# Mutating a nanobody against the lipoprotein GldH

A surface built largely of β-strands and rich in polar side chains poses a chemical problem: any charge or backbone group that a binder covers gives up water and needs a new partner. The target here presents such a site. It is the gliding motility-associated lipoprotein GldH from Barnesiella, and the binder is a 118-residue nanobody. All structures and binding outcomes below are computed, not measured.

Target sequence: MKKTGLLIGLAVVGLGSICSCRQTDVYNEFNTLPRNGWFKRDVQRFTPESPDSTGRYDLYLTLRHNGDYAYRNLWLFVSYTGADGEQKTDTVNCELADEFGRWSGGGWGSYYQQELLLDDCFRFVGKEQVVTIQQAMRDDRIRGISDVGIRIAPHTEP

Starting nanobody: QVQLVESGGGLVQPGGSLRLSCVASGFTIIFAAINWFRQAPGKEREFVAGVPPLDGEPYYADSVKGRFTVSRDDAKNTVYLQMNSLKPEDTGVYYCKRSGLTPSGDLWGQGTQVTVSS

Co-folded model of the target and the binder:
């Protein structure tokens, strides 16, 4: 989020490019899911290319959903190849609404967007990396998830 | 109880073959990433081969590509490592690992010894 640079924004507003935190991403893509539903066997694949600079990255899951989604949670299987070729996977619980049914994501208009940090020690293996996302709900088909995505950004020390 | 148990290790001559098994208990392997690591005497544990969940393609360390094959039998809840054309440098304790996105999701087996010598 913003540091004291926002105060500078009041005084020297013309430097807007510095305020675009998302401009440091090395990958930020969404796959649009079919309007008739996301089937369990419809595994979403992402193939970010390794950047020129090597190093440690933060890997995020991103989601867009509408108000017609029927549940408060979305369970996902996420898998990718880790450092040295190690195959990694986890079951991820995305809480989309609180106990009162209020959506937790940032939303305007017809959809809500959320982001979840998956791995703060992500490293690329080879030229291309495959990351997969599969819905892990009990239903074979779910509706109301419009997009699922992966964002990768250089890790910054806390 | 959640565990992985390796078996199939032993003594073999260079050029020979072995098949290691990793049997999982307390969870199903179809949704897990299962990896083989090995540790030679005096060296750090190193990645050998791994299989992602479901129908994902296996991944191999460069040192074993073309010689080792990892496979999964979901009905037996078992992962196999077929090791062909064994070399003395393949000697070590072989471990099966279920790897999570973070270390808290990791599960190690106890290992099985593989010795390749004439």
């Amino acid at each position: 989020m913003k540091k004291t640079g926002l105060l500078i924004g009041l005084a020297v507003v013309g430097l807007g490019s510095i305020c675009s935190c998302r401009q440091t991403d090395v990958y930020n893509e969404f796959n649009t899911l079919p309007r008739n539903g996301w089937f369990k066997r419809d595994v979403q694949r992402f193939t970010p290319e390794s950047p020129d600079s090597t190093g440690r990255y933060d890997l995020y899951l991103t989601l867009r959903h509408n108000g017609d989604y029927a549940y408060r949670n979305l369970w996902l299987f996420v898998s990718y190849t880790g450092a040295d070729g190690e195959q990694k996977t986890d079951t991820v619980n995305c809480e989309l609404a609180d106990e009162f049914g209020r959506w937790s994501g940032g939303g305007w208009g017809s959809y809500y967007q959320q982001e979840l940090l998956l791995d703060d020690c992500f490293r690329f293996v080879g030229k291309e990396q495959v990351v997969t996302i599969q819905q892990a709900m009990r239903d074979d088909r779910i509706r109301g998830i419009s997009d699922v995505g992966i964002r990768i950004a250089p890790h910054t020390e806390p | 109880q959640v565990q992985l148990v390796e078996s199939g290790g032993g003594l073999v001559q260079p050029g020979g073959s072995l098949r290691l098994s990793c049997v999982a208990s307390g969870f199903t392997i179809i949704f897990a990433a299962i990896n083989w690591f090995r540790q030679a005497p005096g060296k750090e544990r190193e990645f050998v081969a791994g299989v992602p969940p479901l129908d994902g393609e296996p991944y191999y360390a460069d040192s074993v590509k073309g010689r080792f094959t990892v496979s999964r039998d979901d009905a037996k809840n078992t992962v196999y490592l077929q090791m062909n054309s064994l070399k003395p440098e393949d000697t070590g304790v072989y471990y099966c690992k279920r790897s999570g996105l973070t270390p808290s999701g990791d599960l190690w087996g106890q290992g099985t010894q593989v010795t390749v010598s004439s």

Numbering is sequential along each chain and follows no antibody scheme. Initially, the binder's CDR loops and framework residues F37 and F47 lie mainly against the target stretch from D84 to D90. All mutations are in the binder. Each variant is made from, and compared with, the best design so far, and its mutations carry forward only if it improves on that design.

## P to L at position 52, Y to F at 59, K to F at 97

With these mutations applied, predicted binding is greatly reduced, and no reliable pose emerges. In the binder's CDR2, P52 rests on target Q87 and Y59 on target T81 and G85, while K97 in CDR3 forms a salt bridge with target E86. Phenylalanine cannot replace that charge, a plausible but unisolated cause.

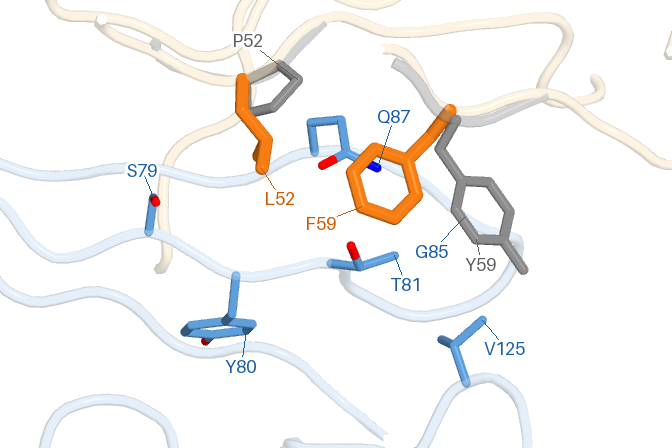
Y to F at 59 and P to L at 52, overlaid on the earlier pose near target T81, G85 and Q87, with old side chains gray, new ones orange and target residues blue. Only one of the repeated predictions is pictured each time, with dashes for its possible hydrogen bonds; the text goes by what most predictions agree on, which may be fewer bonds.

## Y to N at position 59, S to T at 99, G to S at 100

The predicted affinity of this variant comes out behind. Binder N59 trades ring packing for a hydrogen bond to the target's G85 backbone, T99 keeps serine's contacts with target E86, K88 and T89, and S100 and the L101 backbone bond to target D90. The added hydrogen bonds may not repay desolvation and lost packing.

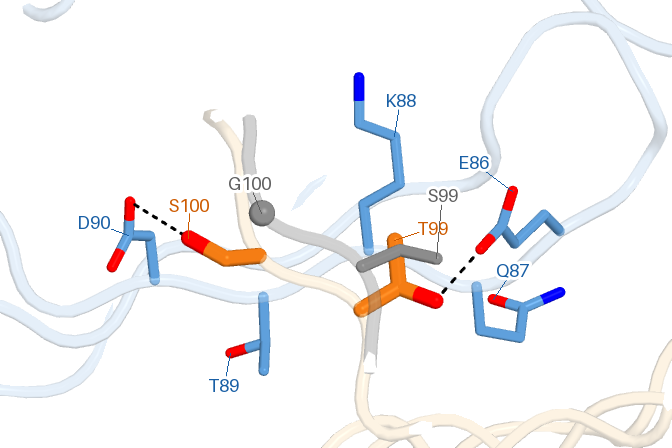
S to T at 99 and G to S at 100 beside target E86 to D90.

## A to S at position 33, G to R at 50, P to T at 52

This set is predicted to be strongly affinity-reducing, leaving no dependable pose. Binder A33 in CDR1 sits against target Q87, K88 and T89, and binder G50 and P52 also border Q87. Arginine may crowd this corner, or the new hydroxyls may lack partners.

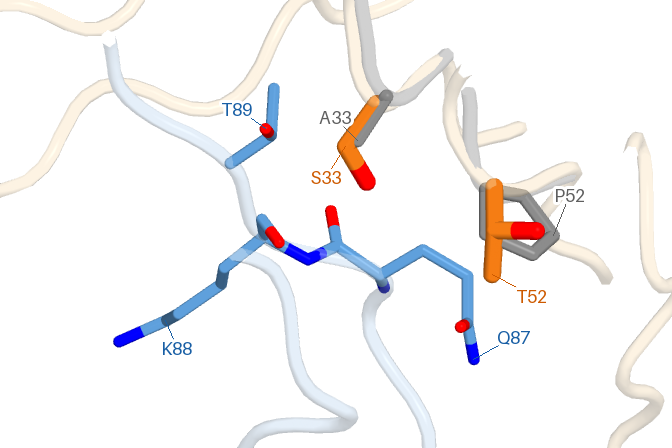
A to S at 33 and P to T at 52, overlaid on the earlier pose by target Q87, K88 and T89.

## N to K at position 35, S to W at 99

This variant is modelled as a far weaker binder, with an uncertain pose. Binder N35 hydrogen-bonds to the target's Q87 backbone, while S99 bonds to target E86 and pairs backbone to backbone with T89. Larger side chains probably disrupt this close fit.

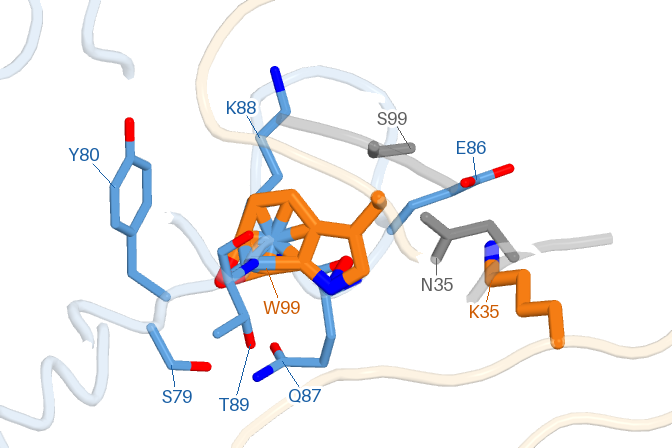
S to W at 99 and N to K at 35 near target E86 to T89.

## P to I at position 53, Y to L at 59, L to G at 101

With these changes, binding is expected to fall sharply, and the model settles on no pose. Binder L101 covers target Y80, K88, T89 and D90, packing that glycine cannot supply. The binder's P53 against target S79 and its Y59 ring go too, so the cause is unresolved.

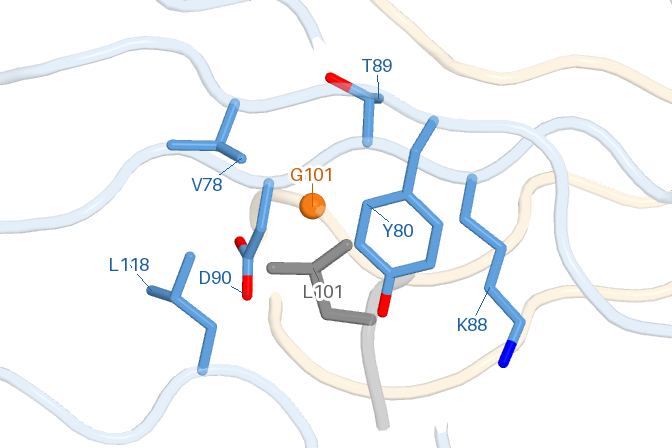
L to G at 101, overlaid on the earlier pose near target Y80, K88 and D90.

## S to K at position 99, G to D at 100, T to Y at 102

Computed affinity comes out far behind, without a trustworthy pose. Binder G100 only grazes target K88 and T89, and T102 grazes target L118. Lysine removes the S99 hydroxyl that bonds to target E86, and aspartate may be repelled by target D90.

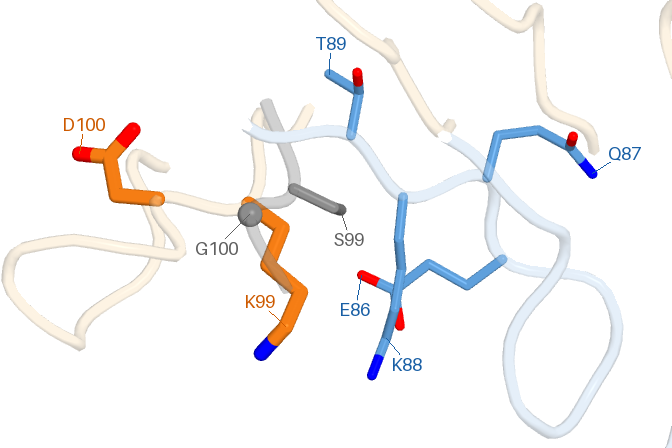
S to K at 99 and G to D at 100, overlaid on the earlier pose by target E86 to T89.

## F to I at position 31, G to K at 100

The prediction marks this pair as affinity-enhancing, and it becomes the best design so far. Binder I31 contacts target F77 as phenylalanine did. Where glycine offered almost nothing, K100 lies against target D90 and forms a salt bridge. Charge pairing is the likelier explanation, though neither mutation is tested alone.

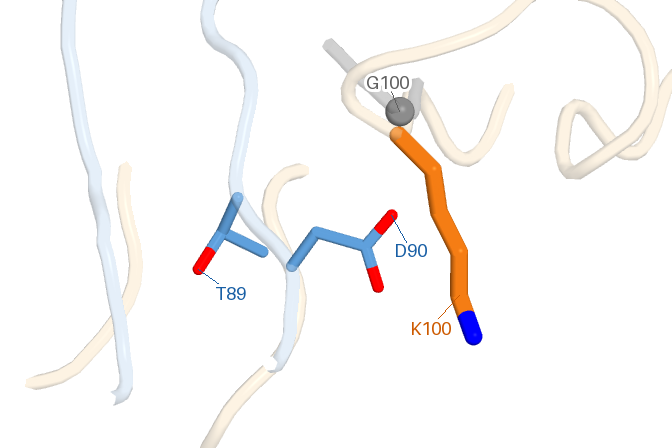
G to K at 100 beside target T89 and D90.

## I to R at position 30, Y to I at 59, P to R at 103

This variant is predicted to bind about as well as the best design so far and is not retained. Binder positions 30 and 103 make no lasting target contact before or after. At 59, contact shifts from target G85 to Q87, suggesting that an aromatic ring is not essential.

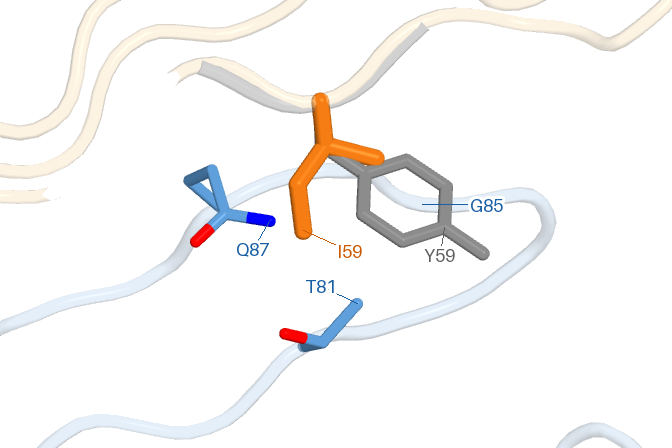
Y to I at 59 near target T81, G85 and Q87, with the old binder overlaid on the new pose.

## I to R at position 30, V to T at 51

With both applied, predicted binding is maintained, and neither is kept. Binder R30 again finds no stable partner, and T51, similar in shape to valine, brushes target Q87 just as lightly.

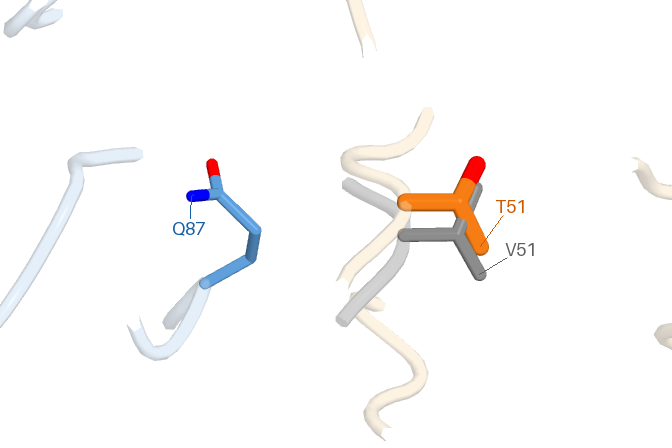
V to T at 51 beside target Q87.

## V to Q at position 51, P to T at 53, L to K at 101

Modelled affinity comes out behind. Binder Q51 remains marginal, and T53 exchanges packing on target T89 for a hydrogen bond to T132. K101 makes backbone-mediated bonds with target D90 and L118 but loses leucine's packing on Y80 and D90. Binder A33 gains a backbone bond to target T89 yet stops packing on it and K88. Again, polar contacts seem a poor trade for close packing.

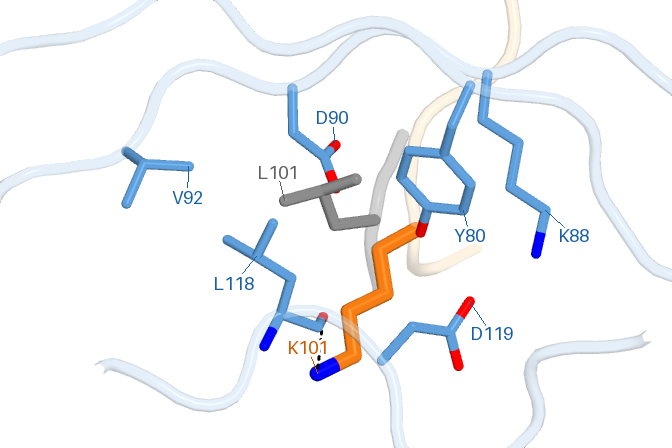
L to K at 101 among target Y80, D90 and L118.

## L to S at position 54, Y to L at 59, S to Y at 99

This combination is computed to be strongly affinity-reducing, with no credible pose. Binder L54 only skims target Q134, and another aliphatic residue was tolerated at 59. Suspicion therefore falls on tyrosine at 99, probably too bulky beside target E86 and K88.

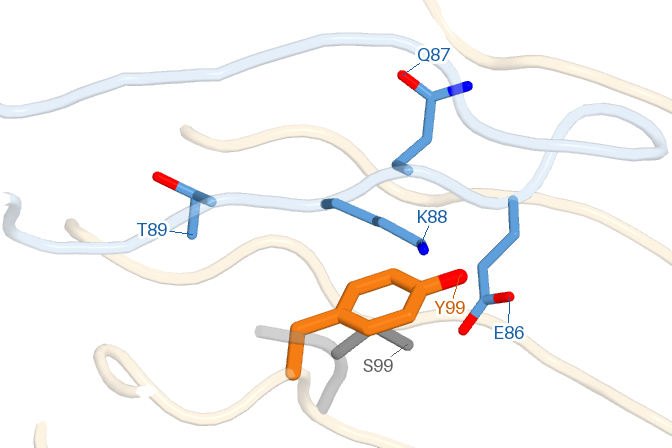
S to Y at 99, overlaid on the earlier pose by target E86 to T89.

## I to R at position 30, P to G at 53, D to N at 55

This variant is a much stronger predicted binder and becomes the best design so far. Binder P53 packed against target T89, whereas G53 makes a backbone hydrogen bond to it. Binder L54 now reaches target F77, and Y59 reaches Q87. Neither R30 nor N55 holds a contact. Glycine plausibly lets CDR2 settle closer, although removing the charge at 55 may also contribute.

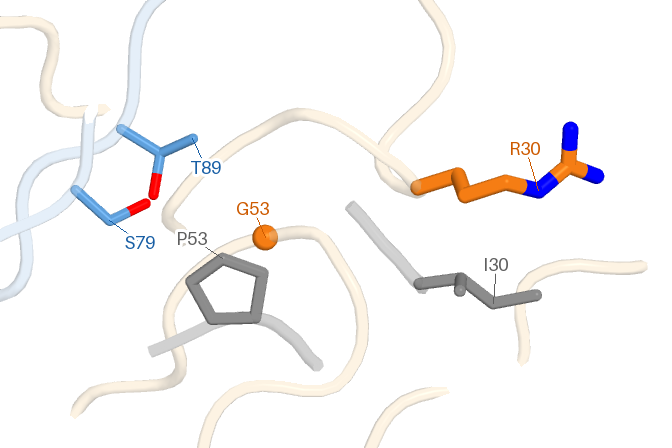
P to G at 53 and I to R at 30, with target S79 and T89.

## G to V at position 53, P to R at 103

With these mutations, predicted binding drops steeply. Binder V53 leans on target T89 in place of glycine's backbone bond. R103 makes no stable contact and appeared earlier in a neutral variant, so valine is the probable cause.

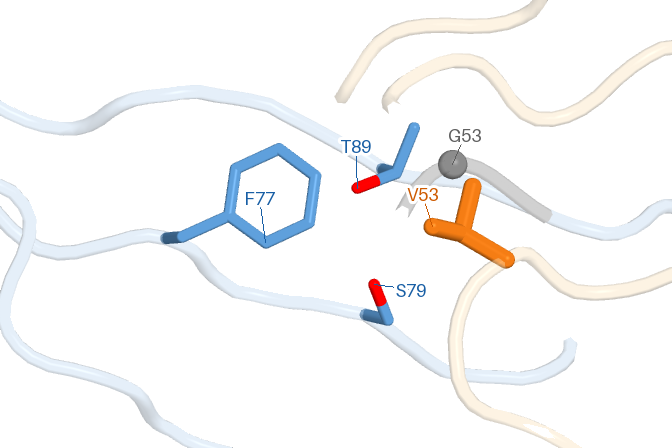
G to V at 53 near target F77, S79 and T89.

## A to L at position 33, K to Y at 100

Predicted affinity comes out far behind, and the pose is indeterminate. Leucine may overfill the space that binder A33 occupies against target Q87 to T89, while tyrosine forfeits the salt bridge to target D90.

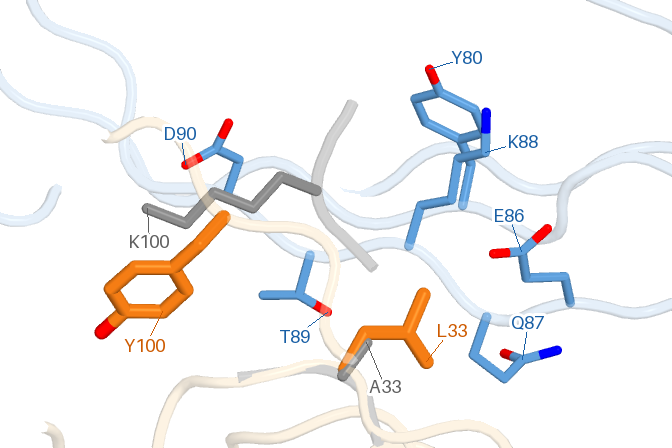
K to Y at 100 and A to L at 33, overlaid on the earlier pose by target E86 to D90.

## I to F at position 31, G to P at 53, P to R at 103

The model classes this set as strongly affinity-reducing. Binder F31 still meets target F77, and R103 stays out of contact. Proline, rigid and lacking an amide hydrogen, packs on target T89 without the backbone bond, and binder L54 leaves F77. This again suggests that CDR2 fits better with glycine.

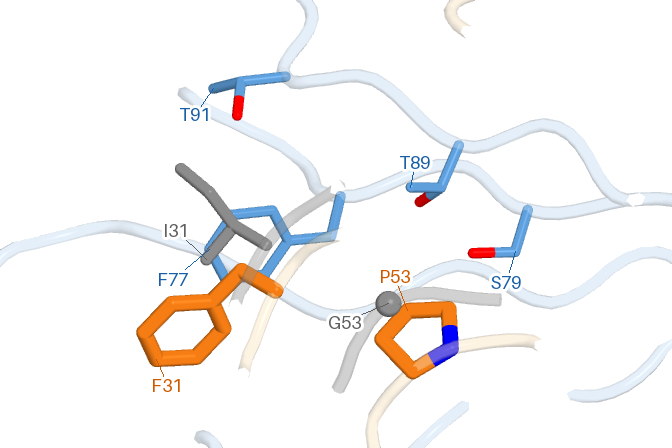
I to F at 31 and G to P at 53 near target F77 and T89.

## G to A at position 53, Y to P at 59

This variant is expected to be a far weaker binder. Even alanine at 53 replaces the backbone bond to target T89 with packing. Binder P59 keeps target G85 and Q87 but loses T81 and may distort its own backbone, so either mutation could be responsible.

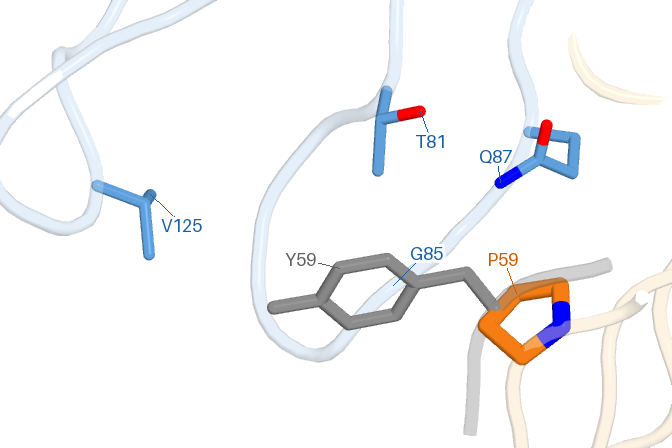
Y to P at 59 near target T81, G85 and Q87.

## V to T at position 51, L to I at 54, P to R at 103

With these applied, predicted binding is enhanced, and all three are kept. Binder I54 contacts target T89 as well as F77. The backbone bond to T89 passes from binder G53 to P52, and N55 settles against target V43 and T132. T51 remains peripheral and R103 unengaged, and both appeared in neutral variants, so isoleucine is the likeliest contributor.

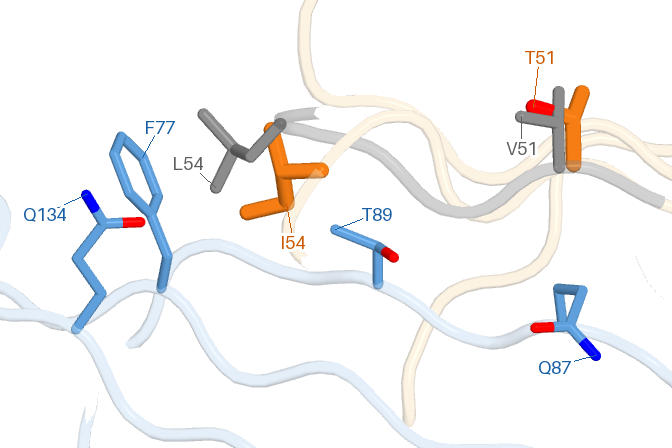
L to I at 54 and V to T at 51 near target F77, Q87 and T89.

## A to S at position 33, P to E at 52, R to I at 103

Computed affinity comes out far behind, with no well-defined pose. Binder position 103 had no lasting contact to lose. Serine at 33 and glutamate at 52 put polar groups where alanine and proline fit against target Q87, and may disturb the backbone bond from 52 to target T89.

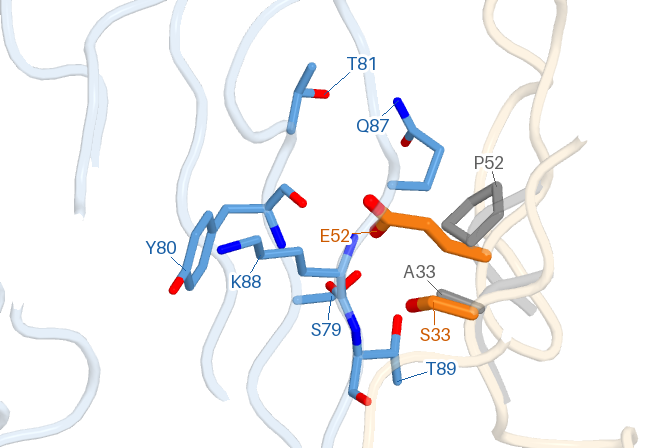
A to S at 33 and P to E at 52, overlaid on the earlier pose by target Q87, K88 and T89.

## What the target asks of a binder

The best design overall carries R30, I31, T51, G53, I54, N55, K100 and R103. It is predicted to bind far better than the starting nanobody, through a confidently modelled interface.

Final sequence: QVQLVESGGGLVQPGGSLRLSCVASGFTIRIAAINWFRQAPGKEREFVAGTPGINGEPYYADSVKGRFTVSRDDAKNTVYLQMNSLKPEDTGVYYCKRSKLTRSGDLWGQGTQVTVSS

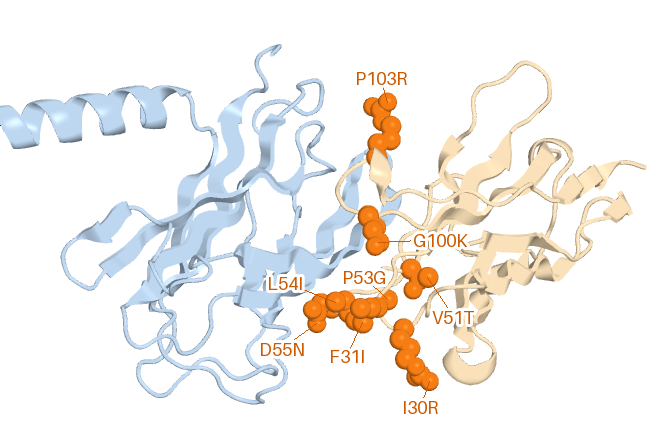
The final complex, with the target pale blue, the binder pale orange and side chains that differ from the start as orange spheres.

The predictions favor a binder that lies close along target E86 to D90, although grouped mutations make each positional preference an inference. Binder N35, P52 and S99 provide hydrogen bonds involving the backbone, with A33 a small nonpolar neighbor. Lysines at 97 and 100 pair with target E86 and D90. Glycine at 53 appears to let CDR2 approach target T89, even when the bond itself comes from 52.

Around this core, the predictions favor hydrophobic packing: binder I31 and I54 on target F77, L101 on V78, Y80 and L118, and F37, F47 and Y59 over the turn leading into E86 and Q87. Binder positions 30 and 103 matter little as contacts. The changes to avoid are bulk at 33, 35 or 99, any side chain at 53, loss of either lysine, and polar contacts gained at the expense of packing.